# Antibody variants against the enniatin synthetase carrier domain

The target was the carrier domain of enniatin synthetase from Fusarium oxysporum.

Target sequence: SSGTDTETKLESIWITSLDLEPGSANMSATFFEMGGNSIIAIKMVNMARSNGIELKVSDIYQNPTLAGLKAIVIGTS

Starting antibody Fv, numbered sequentially along each chain: VH: QITLKESGPTLVKPTQTLTLTCTFSGFSLTTGGVGISWIRQPPGKALEWLALIDWNDKKYNNPSLKSRLTVTKDTSKNQVVLTMTNMDPVDTATYYCARGMQPFVFGYWGQGTLVTVSS VL: DIQMTQSPSSLSTSVGDRVTITCRASQGILDLLAWYQQKPGKAPKLLIYEADSLRSGVASRFSGSGSGTDFTFTISSLQPEDVATYFCQQLYSEPPTFGQGTKLEIK

Computed backbone of the complex, before any changes:
Amino acid sequence: SSGTDTETKLESIWITSLDLEPGSANMSATFFEMGGNSIIAIKMVNMARSNGIELKVSDIYQNPTLAGLKAIVIGTS
Amino acid sequence: QITLKESGPTLVKPTQTLTLTCTFSGFSLTTGGVGISWIRQPPGKALEWLALIDWNDKKYNNPSLKSRLTVTKDTSKNQVVLTMTNMDPVDTATYYCARGMQPFVFGYWGQGTLVTVSS
Amino acid sequence: DIQMTQSPSSLSTSVGDRVTITCRASQGILDLLAWYQQKPGKAPKLLIYEADSLRSGVASRFSGSGSGTDFTFTISSLQPEDVATYFCQQLYSEPPTFGQGTKLEIK
């Protein structure tokens, strides 16, 4: 479904932005625990928007886990 | 109440190294997502971002200043230190330290310190 | 580096007037733009971020709009305490860069 496709894209963006190994996403670790910072947050937002996913930098700061961000992008926030 | 304050010399001679200290309170630089930037403003001119050091000790410098900048932190003293080598009169500016509310959204600023570079 | 160009460079108008300041980015920056107010001898004060998000505690007469390359900052009804220089700043890419400022005065 479109929700699953969006979640898969977001997970890929998370992995790429944080320079993680493929398949290594942790749903409950925070963006910051995984090595995220101000610069990476902006890159992640740019990549999301380029893929048609509405994401703000403030979303990352308020919902810093992959699970939380998945909920935001599929409209369940 | 988040506060930041810049300290250091107000007058340096050309070629000298400038060292400025930012002392802050109301937050910890060990908190995930937190970083301190240095930003300067020459008299009557635009602000220029210089450098960032984050909670994970990652450091970023404005490429236009090449390797003149070093930024370090001492979390036990709530301090961040900027070192800028080979000062020139064009570097005369008010120097600020600032904390972002989020990346590059500078919500908290020190009062600034004017540094004059002259013979 | 992304260059930010503001217009006008200075503006003199009356209390109660609507003030409009524009900012142009040298490339697309989505909505990743902030507006600051700076009074003489003081540090900048953040007013607006992400083009149109008003910082908590900032008066509602301040607003922002735009996306891509063209952005607008508006004061709906100028007050005496609004005399200041206003700067835009892109937060899209490193290094973050600032406009040269617009000096606002009252006639």

All structures and binding effects described here were computed, not measured.

## Light CDR3 and the heavy CDR3 tip

The first round made light Y92→N in CDR3, where the tyrosine had rested against target N46. The modelled interface improved, and this variant became the parent, the design on which further mutations were made. The asparagine hydrogen-bonded to target N46, suggesting that this helical amide was better served by a polar partner than by a ring.

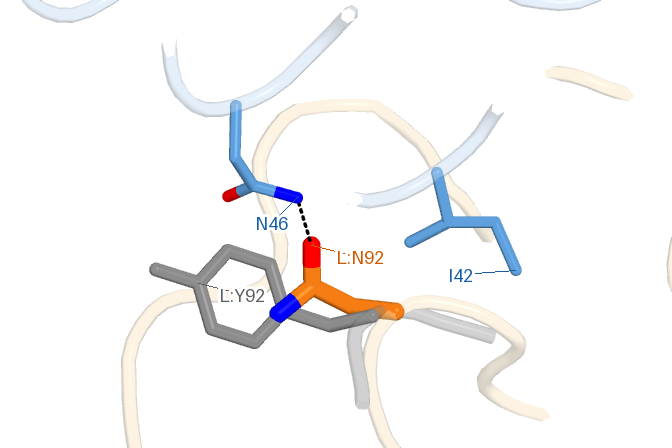
Light Y92→N beside target I42 and N46, with the old side chain gray, the new one orange and target residues blue. Each close-up shows one of several predicted models, with close polar atoms joined by dashes; only those that persist from model to model count as bonds in the text.

Round two paired heavy Q102→T with light N92→Y. The glutamine had lain across target V57, S58 and Y61, while the asparagine bonded to target N46. The modelled interface deteriorated, and the parent was kept. The shorter threonine no longer reached target V57, and tyrosine traded the hydrogen bond for packing. Given round one, the reversion probably explained at least part of the loss.

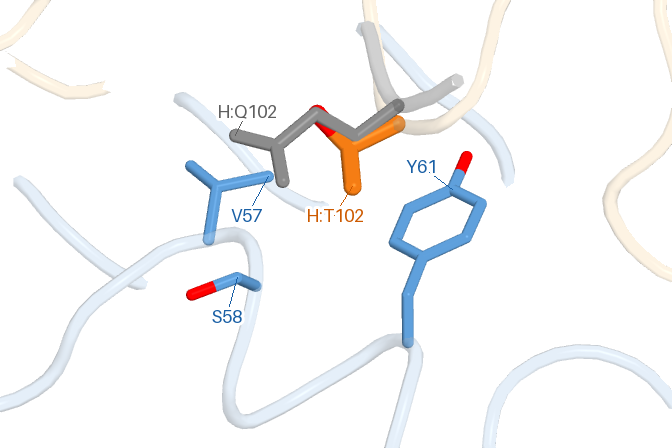
Heavy Q102→T with target V57, S58 and Y61.

Next came heavy G33→M/P103→L with light D31→G. The glycine had grazed target F32 and Y61, the proline had nestled among target S38, I42, V57 and Y61, and the aspartate had formed salt bridges with target R49 and K56. This modelled interface also deteriorated. Methionine packed against target F32, but leucine lay toward target N37 and S38, and light G31 had no steady partner. Light D52 took over the bridge to target K56, while heavy F104 lost target I42 and light N92 lost its hydrogen bond. Leucine may have been too bulky for the proline's place, disturbing nearby contacts.

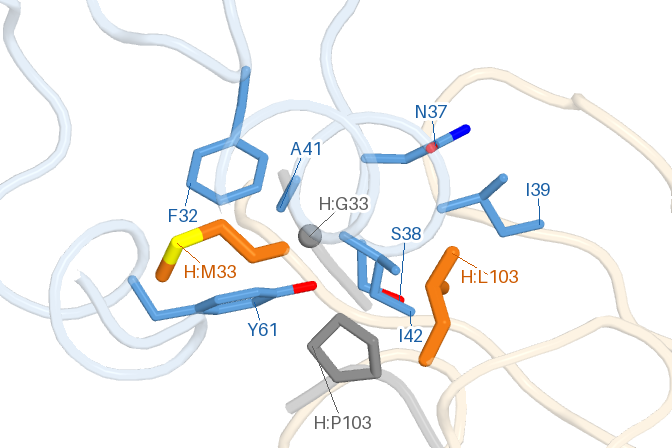
Heavy G33→M/P103→L with target F32, N37, S38, I39, A41, I42 and Y61.

## The flanks of the site

Round four tried light L30→R/E50→Q. The leucine had leaned on target N46 and R49; the glutamate had touched target K56 and hydrogen-bonded to the target's S58 side chain and V57–S58 backbone. The modelled interface deteriorated sharply, leaving no reliable placement of the antibody. Adding a positive charge and removing a negative one beside target R49 and K56 was a plausible cause.

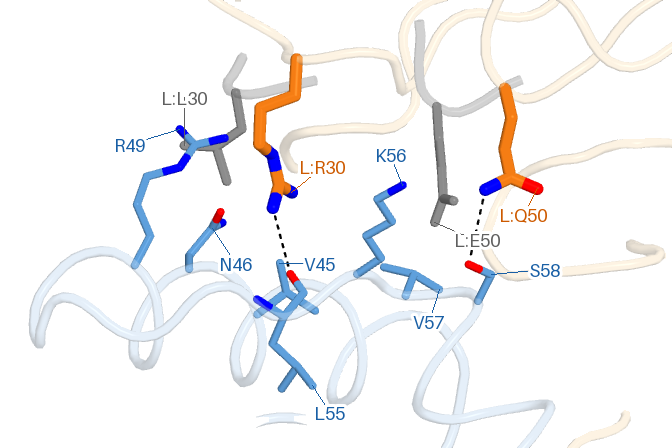
Light L30→R/E50→Q with target V45, N46, R49, L55, K56, V57 and S58.

In round five, heavy D54→G/Y60→N accompanied light L32→Y. The aspartate had brushed target N37, the heavy tyrosine had hydrogen-bonded to that residue and covered target I39, and the leucine had skimmed target I42, N46 and V57. A large deterioration of the modelled interface followed. The complex was too uncertain to read, though crowding at light 32 or lost packing at heavy 60 could have contributed.

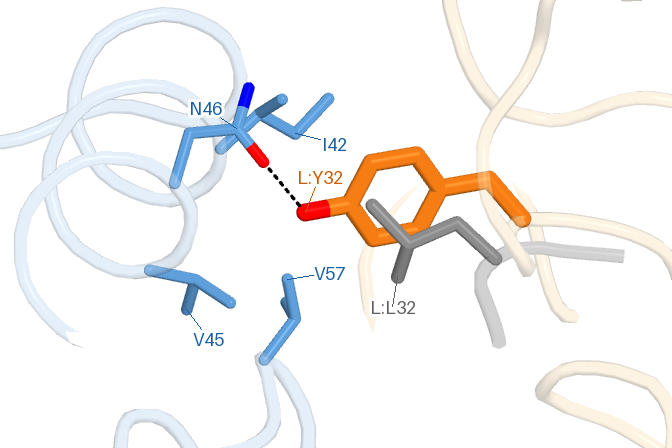
Light L32→Y with target I42, V45, N46 and V57.

## Around target S38 and Y61

Round six combined heavy Q102→R/P103→G with light N92→Y, changing the loop tip that met target S38, I42, V57, S58 and Y61, along with the partner of target N46. The modelled interface deteriorated severely, and no dependable pose emerged. The tyrosine had already proved less favorable, but its share could not be separated from those of the long, charged arginine and the flexible glycine.

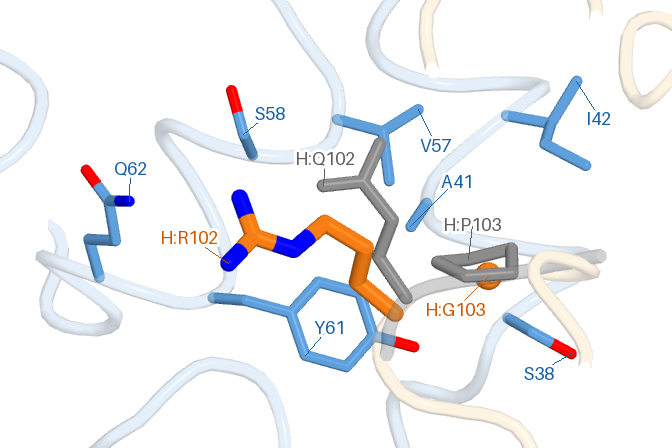
Heavy Q102→R/P103→G with target S38, A41, I42, V57, S58, Y61 and Q62.

Heavy G35→E/Y60→I/M101→I made up round seven. The glycine had lacked a steady contact, the tyrosine had engaged target N37 and I39, and the methionine had only grazed target Y61. The modelled interface improved, and all three mutations entered the parent. Glutamate hydrogen-bonded to target S38, and heavy I60 kept the packing on target I39. The bond to target N37 went, although heavy K58 now touched that residue; heavy I101 remained peripheral. The new bond and an aliphatic match for target I39 were the likeliest contributors, though neither was tested alone.

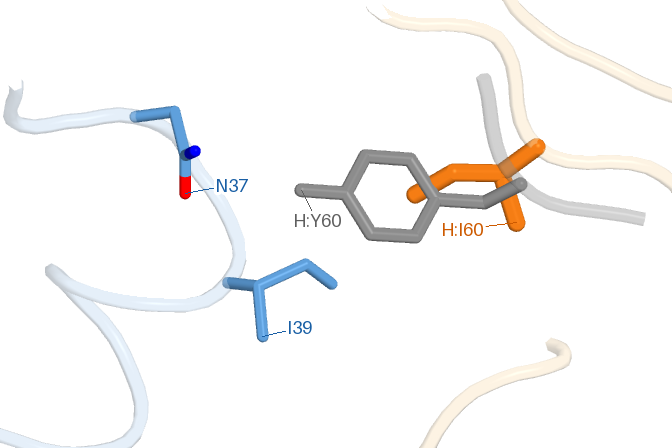
Heavy Y60→I with target N37 and I39.

Round eight introduced heavy I101→V/P103→V and light L32→K. The proline had sat against target S38, I42, V57 and Y61, whereas the isoleucine just reached target Y61 and the leucine just reached target I42, N46 and V57. Here the modelled interface deteriorated greatly, with no trustworthy arrangement of the chains. A branched residue at the loop tip, or a charge beside nonpolar target side chains, may have been hard to accommodate.

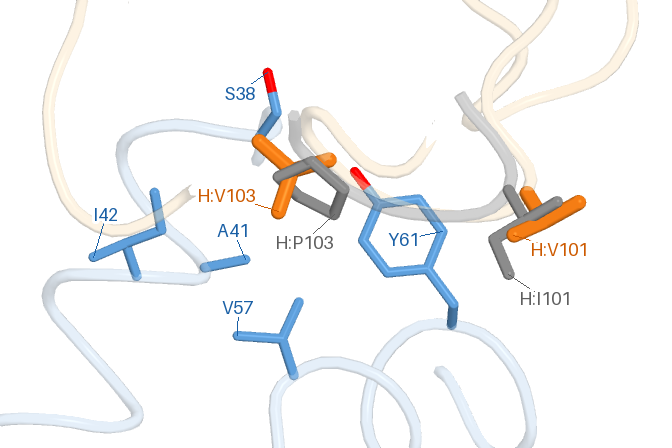
Heavy I101→V/P103→V with target S38, A41, I42, V57 and Y61.

## Target F32 and the basic patch

Heavy G32→R was joined by light D31→E/E50→A in round nine. The glycine had brushed target F32, the aspartate had paired with target R49 and K56, and the glutamate had held the target's K56–S58 stretch. Again the modelled interface deteriorated steeply, and the contacts could not be assigned. Alanine could not have made the glutamate's side-chain hydrogen bonds, one possible reason among the three changes.

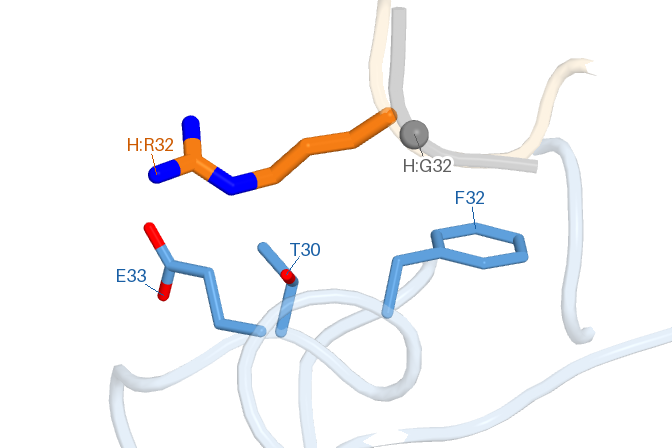
Heavy G32→R with target T30, F32 and E33.

## The helical face at target I42

Round ten tested heavy P103→Q/F104→I, replacing the proline amid target S38, I42, V57 and Y61 and the phenylalanine over target I39 and I42. The modelled interface deteriorated. Glutamine retained only target V57, while isoleucine met target S38 and I42 but missed I39. Light L91 moved onto target I42, but heavy Q102 lost target V57 and light D31 lost target R49. Poorer coverage of the hydrophobic face seemed a reasonable explanation.

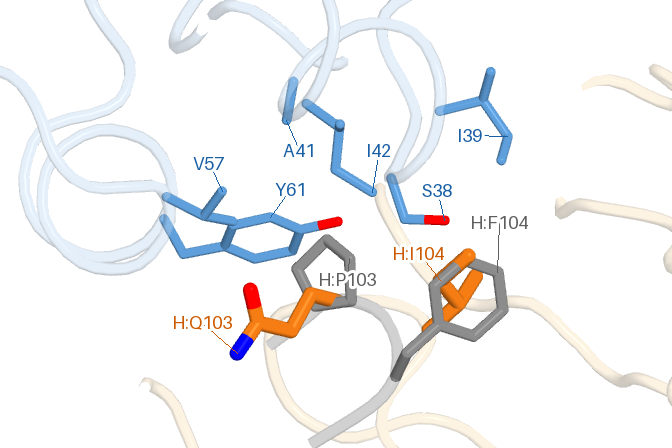
Heavy P103→Q/F104→I with target S38, I39, A41, I42, V57 and Y61.

Round eleven took heavy P103→G with light L91→N, changing the same proline and a leucine in glancing contact with target I42. The modelled interface improved, making this the new parent. The glycine backbone hydrogen-bonded to target S38 and Y61, and heavy E35 added a bond to the target S38 backbone. Light N91 stayed marginal, heavy K58 left target N37, and light D31 gave up target R49. Removing the proline ring freed a backbone NH and probably allowed a closer approach. Glycine had also appeared in round six, so its effect may have depended on the surrounding mutations or been outweighed there.

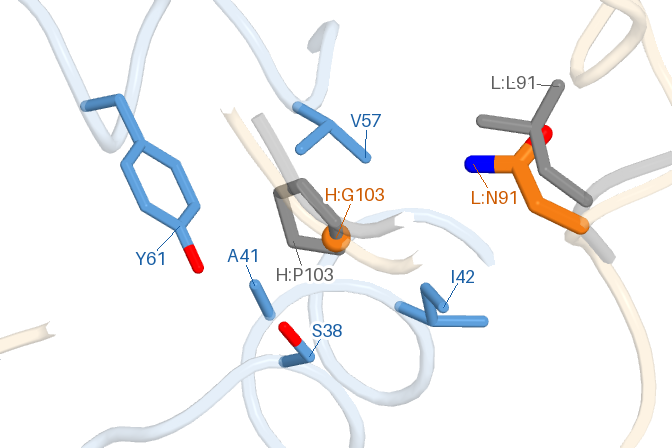
Heavy P103→G and light L91→N with target S38, A41, I42, V57 and Y61.

## The CDR2 loops and heavy CDR3

In round twelve, heavy W55→A came with light E50→H/N92→S. The tryptophan had lain on target F32 and N37, the glutamate had gripped target K56–S58, and the asparagine had bonded to target N46. The modelled interface deteriorated markedly. The antibody shifted: alanine made no steady contact, histidine merely leaned on target S58, and serine hardly reached the target. New hydrogen bonds from heavy D54 to target N37 and heavy N56 to the target F32 backbone apparently could not compensate.

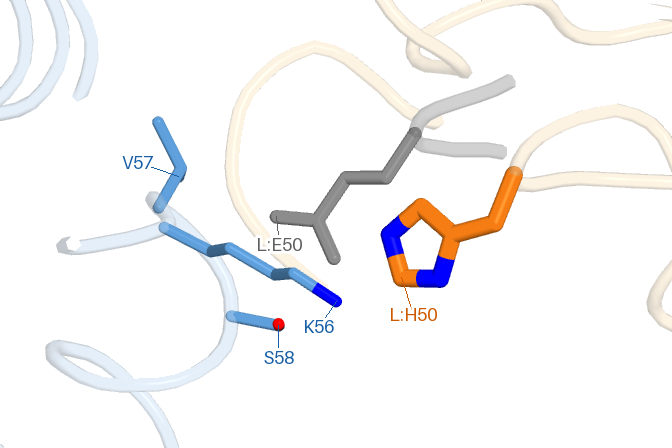
Light E50→H with target K56, V57 and S58.

Heavy I101→L, at a position skimming target Y61, stood alone in round thirteen. The modelled interface was essentially unchanged, so the parent kept isoleucine. Leucine made the same faint contact. Light D31 regained its salt bridge to target R49, suggesting that this bridge counted for little.

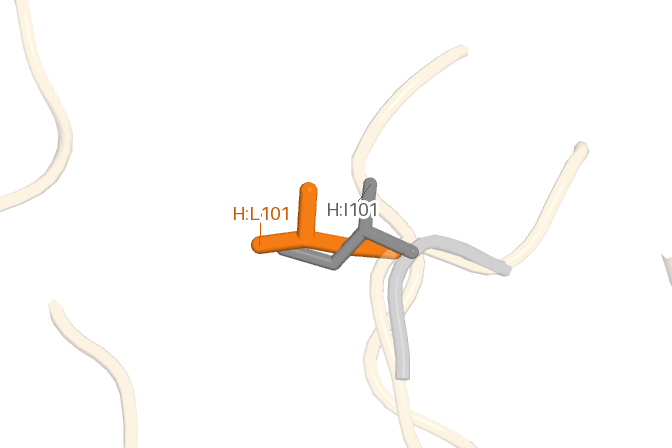
Heavy I101→L, with no target residue near enough to be drawn.

Round fourteen made heavy D54→S/G103→N. The aspartate had grazed target N37, and the glycine backbone had bonded to target S38 and Y61. The result was a much deteriorated modelled interface. Serine found no steady partner; asparagine packed against target S38 and V57 and kept the backbone bond to target Y61, but lost the one to S38. A side chain here may have obstructed the close fit, although the serine could have shared the blame.

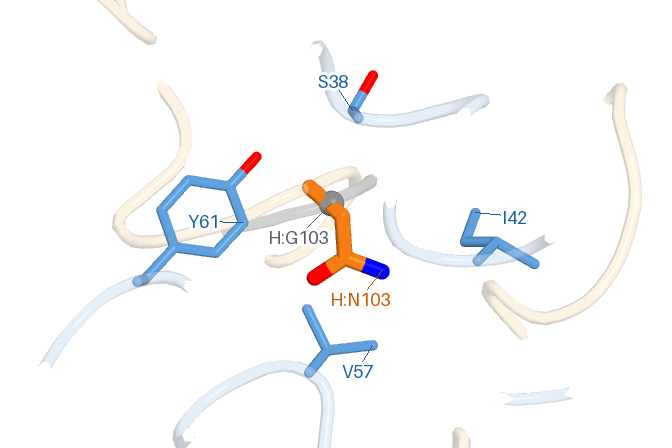
Heavy G103→N with target S38, I42, V57 and Y61.

## The rim near target I39

Round fifteen combined heavy T30→S, at a position without steady contact, and light E94→T, where glutamate had just reached target I39. The modelled interface held about level, and neither mutation was kept. The new threonine packed against target I39, apparently too modest a gain to matter.

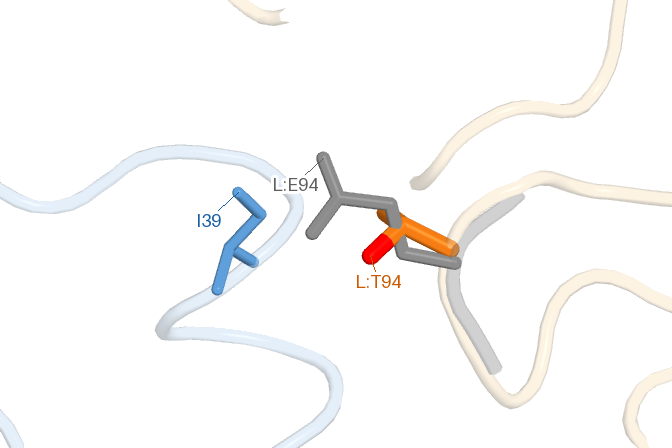
Light E94→T with target I39.

## The interface as a whole

The round eleven variant ranked highest, with a confidently predicted interface greatly improved over the start. It carried heavy G35→E/Y60→I/M101→I/P103→G and light L91→N/Y92→N.

Final sequence: VH: QITLKESGPTLVKPTQTLTLTCTFSGFSLTTGGVEISWIRQPPGKALEWLALIDWNDKKINNPSLKSRLTVTKDTSKNQVVLTMTNMDPVDTATYYCARGIQGFVFGYWGQGTLVTVSS VL: DIQMTQSPSSLSTSVGDRVTITCRASQGILDLLAWYQQKPGKAPKLLIYEADSLRSGVASRFSGSGSGTDFTFTISSLQPEDVATYFCQQNNSEPPTFGQGTKLEIK

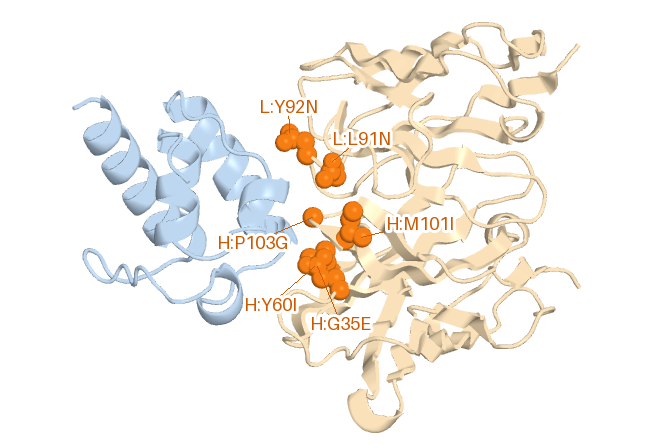
The final complex, with the target pale blue, the antibody pale orange and side chains differing from the start as orange spheres.

At the center, the predictions favored hydrogen bonds to target S38 from heavy E35 and the heavy G103 backbone, with heavy Q102 long enough to span target V57, S58 and Y61. Hydrophobic side chains covered the nonpolar surface: heavy F104 on target I39 and I42, heavy I60 on target I39, and heavy W55 on target F32. On the light side, they favored acidic D31 and E50 near target K56, the glutamate also bonding to the target backbone, with light L30 against target N46 and R49. Light N92, an amide partner for target N46, was the only gain isolated by a single mutation.

The predictions disfavored tyrosine at light 92. They also disfavored combinations that put leucine, valine, glutamine or asparagine at heavy 103, placed bulk or charge at light 32, replaced light E50, or brought positive charge toward target R49 and K56.